Interviewer: The target is a helix-turn-helix domain-containing protein from Streptomyces: MPLRTNGGAVRERRLLKGLTIAEFARHAEYSANHVSQIELGHENGGLGFLRAAAEILDCSIEDITEGVVPRRSPSEASTASASTDAA

The starting minibinder is: SPEEERERRILEAYLRNGGPRFVATVERLREAAASGEASDAELAELADRAREILQSMIDYVREYRRRQQ

The predicted pose of the binder on its target:
């Protein structure tokens, strides 16, 4: 199961929460350097990181995972992309 | 552009949260020092927290400006 952390999504949500990397890392029980590398896309956090991050950032694991195939079919995904959320 | 607007909103949110937290942390440091009861380690930790918040805001503003070039 190739779940890969979307480092950009993590960084964006962390910033919106107003958390420094060091604060976030302490809550997630990861090193600040490790979190920084994950956010840059240089390292993958794995499922353990995704669970902790989702809890801290109050989001779903899917929100911070790269290349996650939507639970719905690709044709239904194109329907969703027509929503006003893109604007 | 929508992407530029999103990036601006994130910057504004981060600074909106960071500024008051920095000020509050400095105030806690001042109060702890004035009490005469805080250990050197406790004072250092509060100072480190304040530095961390400020440095993070500085770094993000610089990153934001760099992306606008």
């Amino acid at each position: 199961m190739p779940l890969r952390t979307n480092g950009g999504a993590v960084r964006e949500r962390r910033l919106l929460k107003g958390l420094t990397i060091a604060e976030f890392a302490r809550h997630a029980e990861y090193s600040a350097n490790h979190v920084s590398q994950i956010e840059l896309g240089h390292e993958n956090g794995g499922l353990g990181f995704l669970r902790a991050a989702a809890e801290i950032l109050d989001c779903s694991i899917e929100d911070i995972t790269e290349g996650v195939v939507p639970r719905r079919s690709p044709s239904e995904a194109s329907t969703a992309s027509a929503s006003t959320d893109a604007a | 552009s929508p992407e530029e607007e999103r990036e601006r909103r994130i910057l504004e949110a981060y600074l909106r949260n960071g500024g008051p937290r920095f000020v509050a942390t400095v105030e806690r440091l001042r109060e702890a020092a004035a009490s005469g009861e805080a250990s050197d380690a406790e004072l250092a930790e509060l100072a480190d927290r304040a530095r961390e918040i400020l440095q993070s805001m500085i770094d993000y503003v610089r990153e934001y400006r760099r992306r606008q070039q």

Designer: Every structure and outcome here is a computed prediction, not a measurement.

Interviewer: The first mutant combines Arg6→Lys and Ser56→Glu. Binder Arg6 forms a salt bridge with target Glu12, and Ser56 rests against target Thr20. Can I order it without losing binding?

Designer: Predicted binding holds about steady, so we stay with the starting design. Lys6 only grazes Glu12, while Glu56 keeps the Thr20 contact, pairs with target Arg14 and hydrogen-bonds to target Ile21's backbone. The loss and gains may cancel.

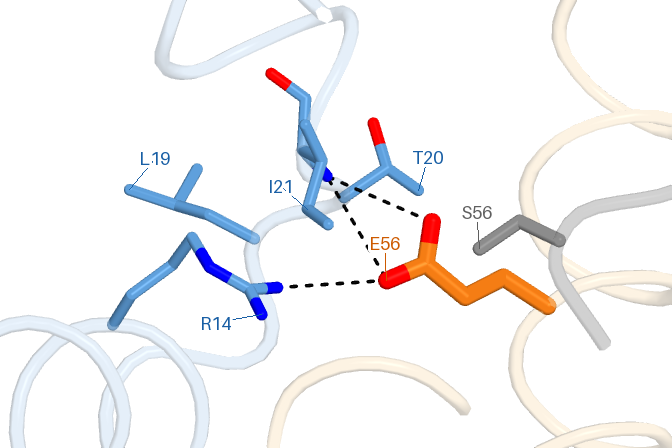
Ser56→Glu near target Arg14, Thr20 and Ile21, with the old side chain gray, the new one orange and target residues blue. The close-ups each come from a single predicted structure, whose polar contacts are dashed; some don't hold up in repeat predictions, and the text doesn't count them.

Interviewer: Binder Ile10 sits against target Glu12, Leu15 and Leu16. Does Ile10→Met favour complex formation?

Designer: It is predicted to disfavour it, and no reliable bound arrangement emerges. Methionine is also hydrophobic, but compact, branched isoleucine may fit this helical surface better.

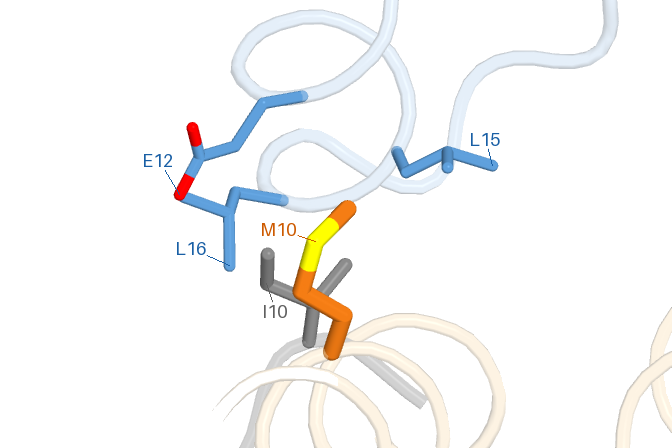
Ile10→Met beside target Glu12, Leu15 and Leu16.

Interviewer: Next come Ala24→Glu and Glu52→Asp. Ala24 has no lasting target contact. Glu52 hydrogen-bonds to target Thr20, touches Ala22, pairs with Arg26 and lies near negatively charged Glu23. Gain, loss or wash?

Designer: A predicted gain, and this becomes the working design. Asp52 keeps the Thr20 hydrogen bond and packing but gives up Ala22 and Arg26, while Glu24 makes no steady contact. The shorter acid may suit Thr20 better, though neither edit can be credited alone.

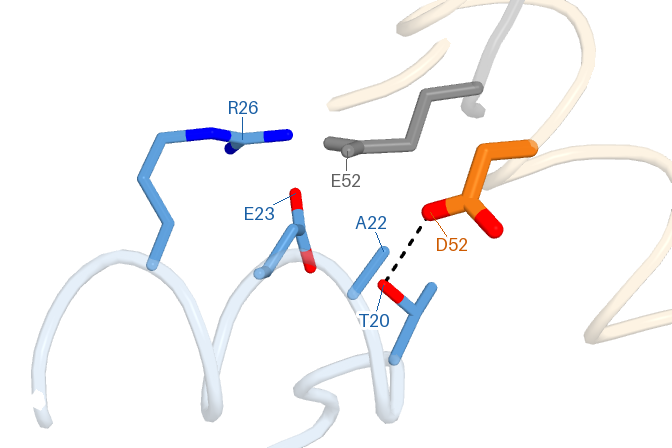
Glu52→Asp near target Thr20, Ala22, Glu23 and Arg26.

Interviewer: Binder Tyr14 lies against target Leu15 and Gly18, and Ser56 against Thr20. What is the expected effect of Tyr14→Lys with Ser56→Lys?

Designer: Binding is expected to fall sharply, and the model cannot place the binder convincingly. Losing the ring could remove important packing, and Lys56 might repel target Arg14. The two effects can't be separated.

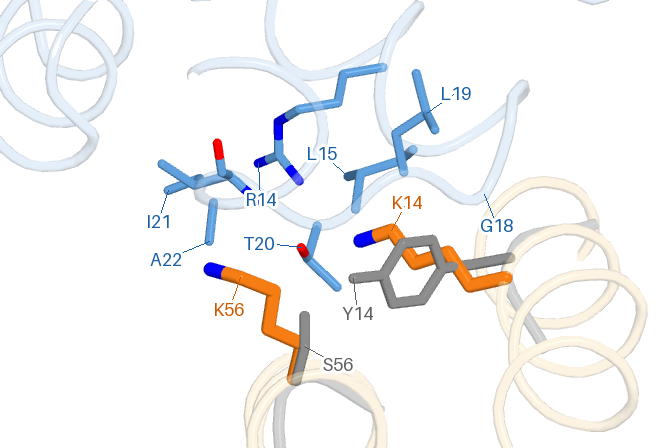
Tyr14→Lys and Ser56→Lys overlaid on the earlier pose, near target Arg14, Leu15, Gly18 and Thr20.

Interviewer: Binder Ile10 touches the target's two leucines, while Arg21 hydrogen-bonds to target Gly18's backbone and pairs with Glu23. Is the Ile10→Glu, Arg21→Lys mutant tighter or looser?

Designer: Much looser, by prediction, with no dependable docking. Glu10 would put a negative charge beside the leucines and target Glu12. Lysine stays positive but may not bridge two partners as arginine does. Either could be responsible.

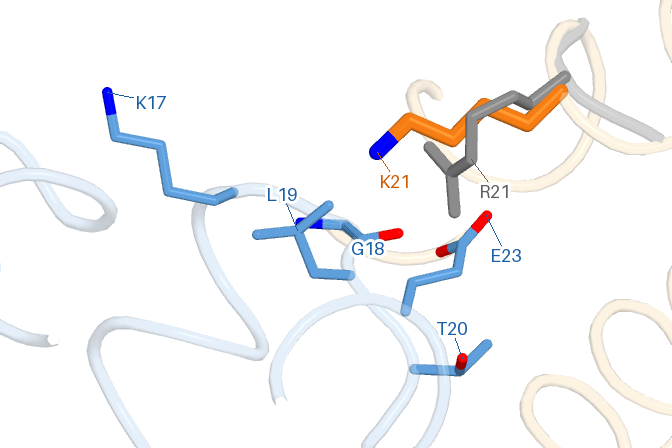
Arg21→Lys overlaid on the earlier pose, near target Gly18 and Glu23.

Interviewer: Back to binder Tyr14, against target Leu15 and Gly18. Can I order Tyr14→Phe without losing binding?

Designer: Yes, predicted binding improves, and Phe14 joins the working design. The ring touches the same two residues. Tyrosine's hydroxyl has no evident hydrogen-bond partner on the target, so removing it may make the ring easier to bury.

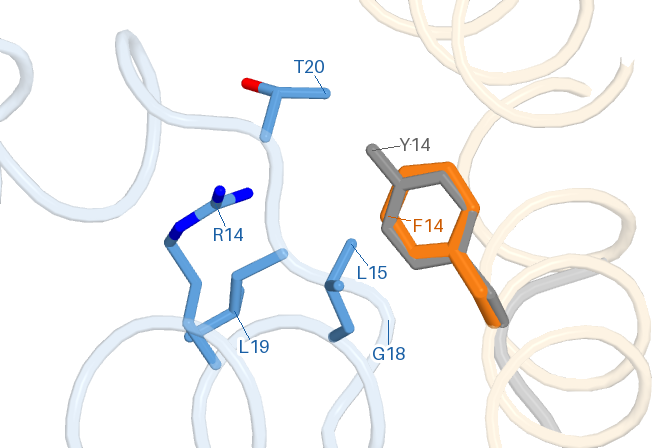
Tyr14→Phe beside target Leu15 and Gly18.

Interviewer: Does Phe14→Leu, at that same Leu15 and Gly18 patch, favour complex formation?

Designer: The prediction strongly disfavours it. Leucine still touches both residues, so the contacts alone don't explain the drop. Glycine has no side chain, and a flat ring may cover its exposed backbone better.

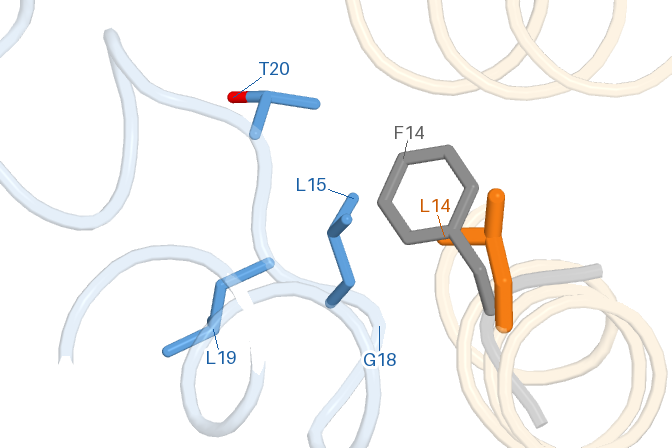
Phe14→Leu beside target Leu15 and Gly18.

Interviewer: Binder Arg49 sits near target Arg26, positive beside positive. Is Arg49→Glu a gain, loss or wash?

Designer: A predicted loss. Glu49 forms no salt bridge with Arg26 and instead lies near target Glu23, apparently trading one repulsion for another. Binder Ala13 also loses its packing on target Leu16, and Asn17 its hydrogen bond to that residue's backbone.

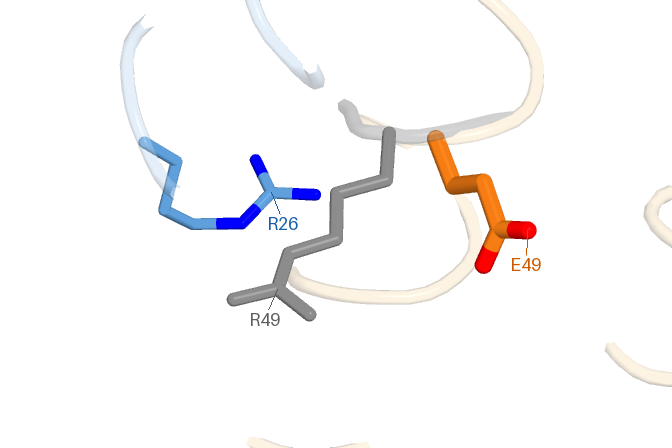
Arg49→Glu near target Arg26.

Interviewer: With Arg49 near target Arg26 and Asp52 bonded to target Thr20, what should I expect from Arg49→His plus Asp52→Gln?

Designer: Far weaker predicted binding, with no trustworthy complex. Neutral glutamine may be a poorer partner for Thr20 than an acid is, but His49 could contribute too.

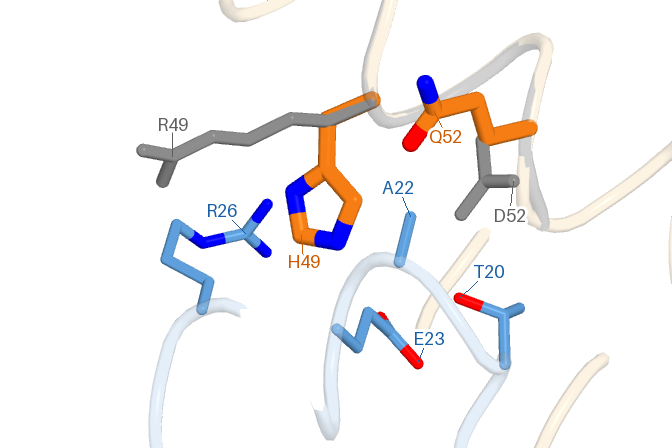
Asp52→Gln and Arg49→His overlaid on the earlier pose, near target Thr20, Ala22, Glu23 and Arg26.

Interviewer: Does Asp52→Ser alone, replacing that Thr20 partner, bind more tightly or loosely than the working design?

Designer: Much more loosely in the model. Serine only brushes target Thr20 and Ala22, and the hydrogen bond is gone. Its hydroxyl probably can't match a carboxylate's reach or accepting strength.

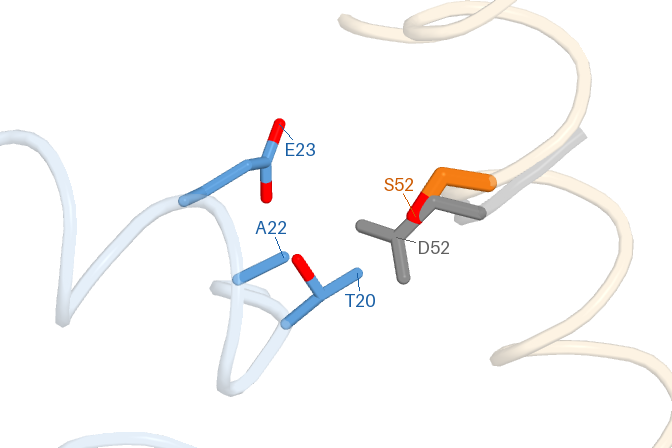
Asp52→Ser near target Thr20, Ala22 and Glu23.

Interviewer: Binder Phe14 still covers target Leu15 and Gly18. Can I order Phe14→Val without losing binding?

Designer: No, predicted binding drops steeply. Valine keeps Leu15 but no longer reaches Gly18, and binder Arg21 loses its hydrogen bond to that glycine's backbone. The ring may help seat the whole target loop.

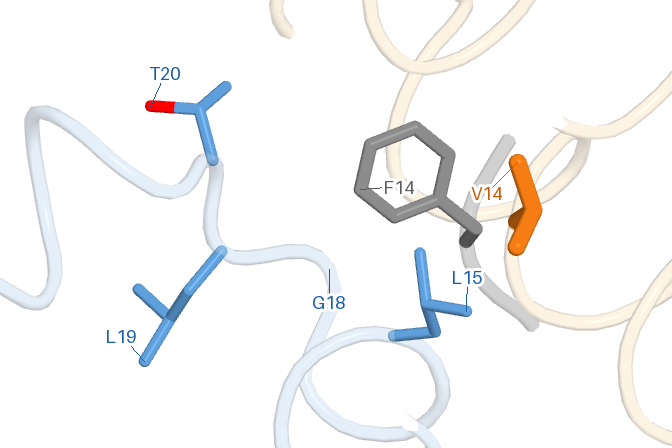
Phe14→Val beside target Leu15 and Gly18.

Interviewer: Asp52 both packs against and hydrogen-bonds to target Thr20. Does Asp52→Gly favour the complex?

Designer: It is strongly disfavoured in the prediction. Glycine has hardly any contact with Thr20 and no side chain to bond with it. It may also loosen the binder's second helix.

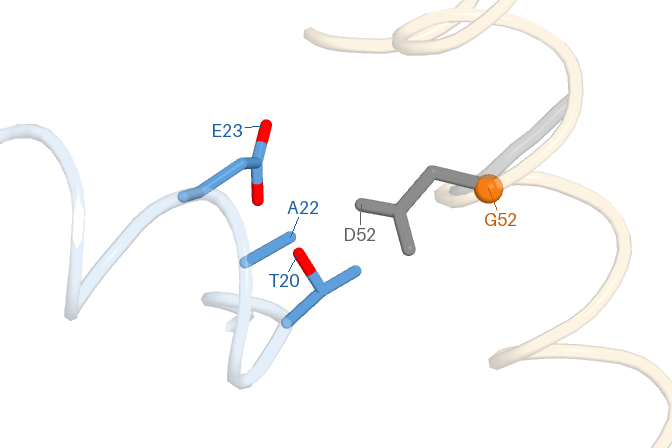
Asp52→Gly near target Thr20, Ala22 and Glu23.

Interviewer: And Phe14→Gln, replacing the ring over target Leu15 and Gly18: gain, loss or wash?

Designer: A large predicted loss, leaving the binder's placement uncertain. A flexible polar amide seems a poor substitute, which fits the aromatic preference seen at this position.

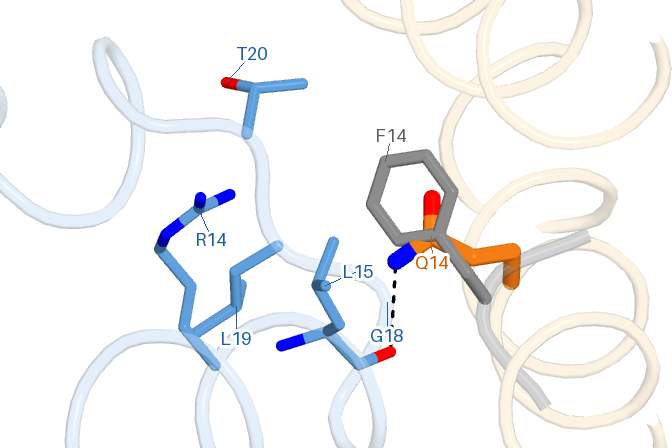
Phe14→Gln near target Arg14, Leu15 and Gly18.

Interviewer: Binder Arg9 just skims target Leu16. What is the expected effect of Arg9→Tyr?

Designer: Essentially none on predicted binding, so Arg9 stays. Tyrosine does settle against Leu16, but this contact may be too peripheral to matter.

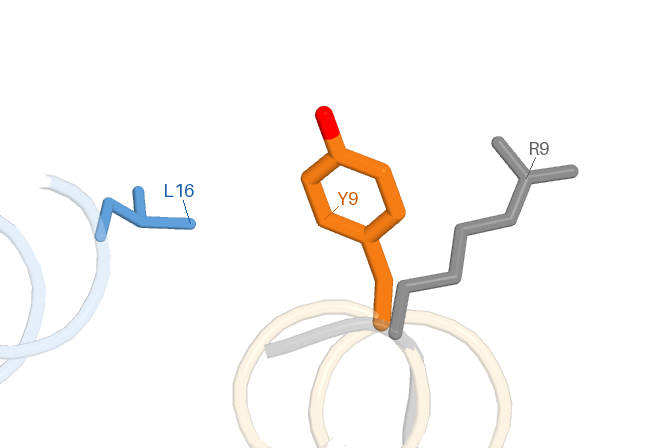
Arg9→Tyr beside target Leu16, with the old binder overlaid on the new pose.

Interviewer: The binder's own Gly18 makes faint contact with the target's Gly18. Is Gly18→Ala in the binder tighter or looser?

Designer: Tighter, the model predicts, and Ala18 enters the working design. The contact remains faint, so it doesn't explain the gain. Alanine favours helices more than glycine does and may steady the first helix, which carries Phe14 and Arg21.

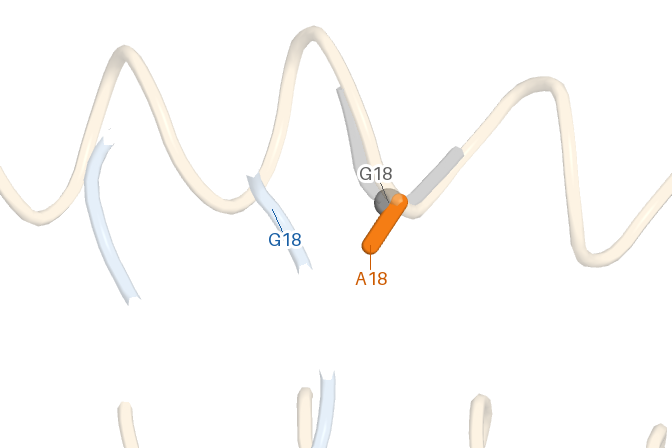
Binder Gly18→Ala opposite target Gly18.

Interviewer: Binder Ala13 nestles against target Leu16, and Glu63 pairs with target Arg11. Can I order Ala13→Tyr with Glu63→Trp without losing binding?

Designer: No, predicted binding falls a long way, and no credible complex forms. Tyrosine may crowd a spot sized for alanine, and tryptophan cannot make the salt bridge. Either or both could matter.

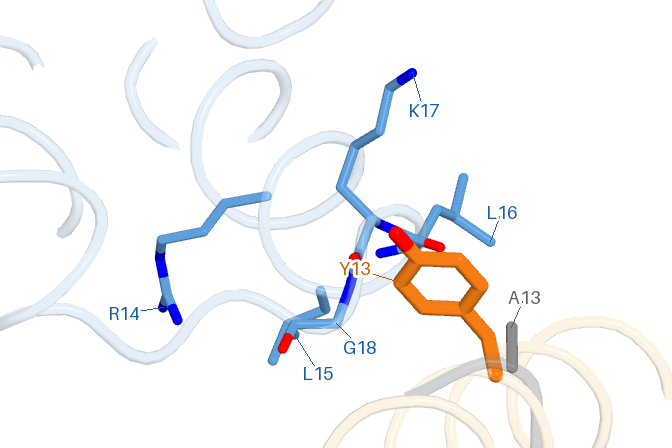
Ala13→Tyr overlaid on the earlier pose, near target Leu15, Leu16 and Lys17.

Interviewer: Which design comes out best overall?

Designer: The one carrying Tyr14→Phe, Gly18→Ala, Ala24→Glu and Glu52→Asp. It has a confidently modelled interface and far better predicted binding than the start: SPEEERERRILEAFLRNAGPRFVETVERLREAAASGEASDAELAELADRARDILQSMIDYVREYRRRQQ

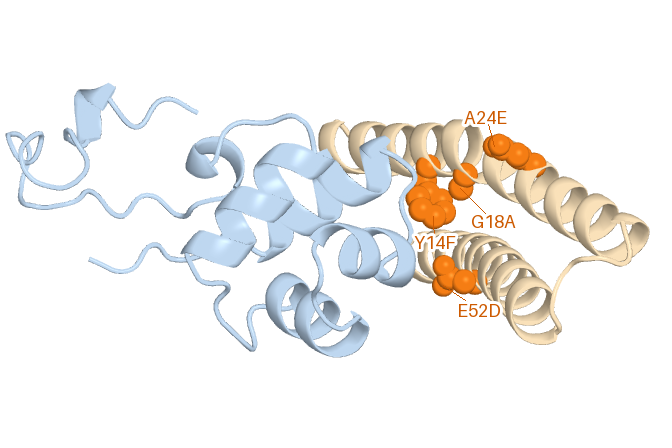
The final complex, with the target pale blue, the binder pale orange and the changed side chains as orange spheres.

Interviewer: What does this target want from a binder?

Designer: The predictions favour close hydrophobic packing around target Leu15 and Leu16, with polar contacts to the neighbouring loop. On the binder's first helix, that means isoleucine at 10, an aromatic ring at 14, preferably phenylalanine, and alanine rather than glycine at 18. On the second, it means an acid at 52 to hydrogen-bond with target Thr20, aspartate in the best design.

That design also keeps binder Ala13 against Leu16, Tyr60 against Leu15, and Asn17 and Arg21 bonded to the target backbone. Binder Arg6, Arg21 and Glu63 pair with target Glu12, Glu23 and Arg11 respectively. None of these positions is tested by a single edit, so their importance is less certain.

The predictions argue against non-aromatic residues at 14, methionine at 10, serine or glycine at 52, and glutamate at 49, near target Glu23.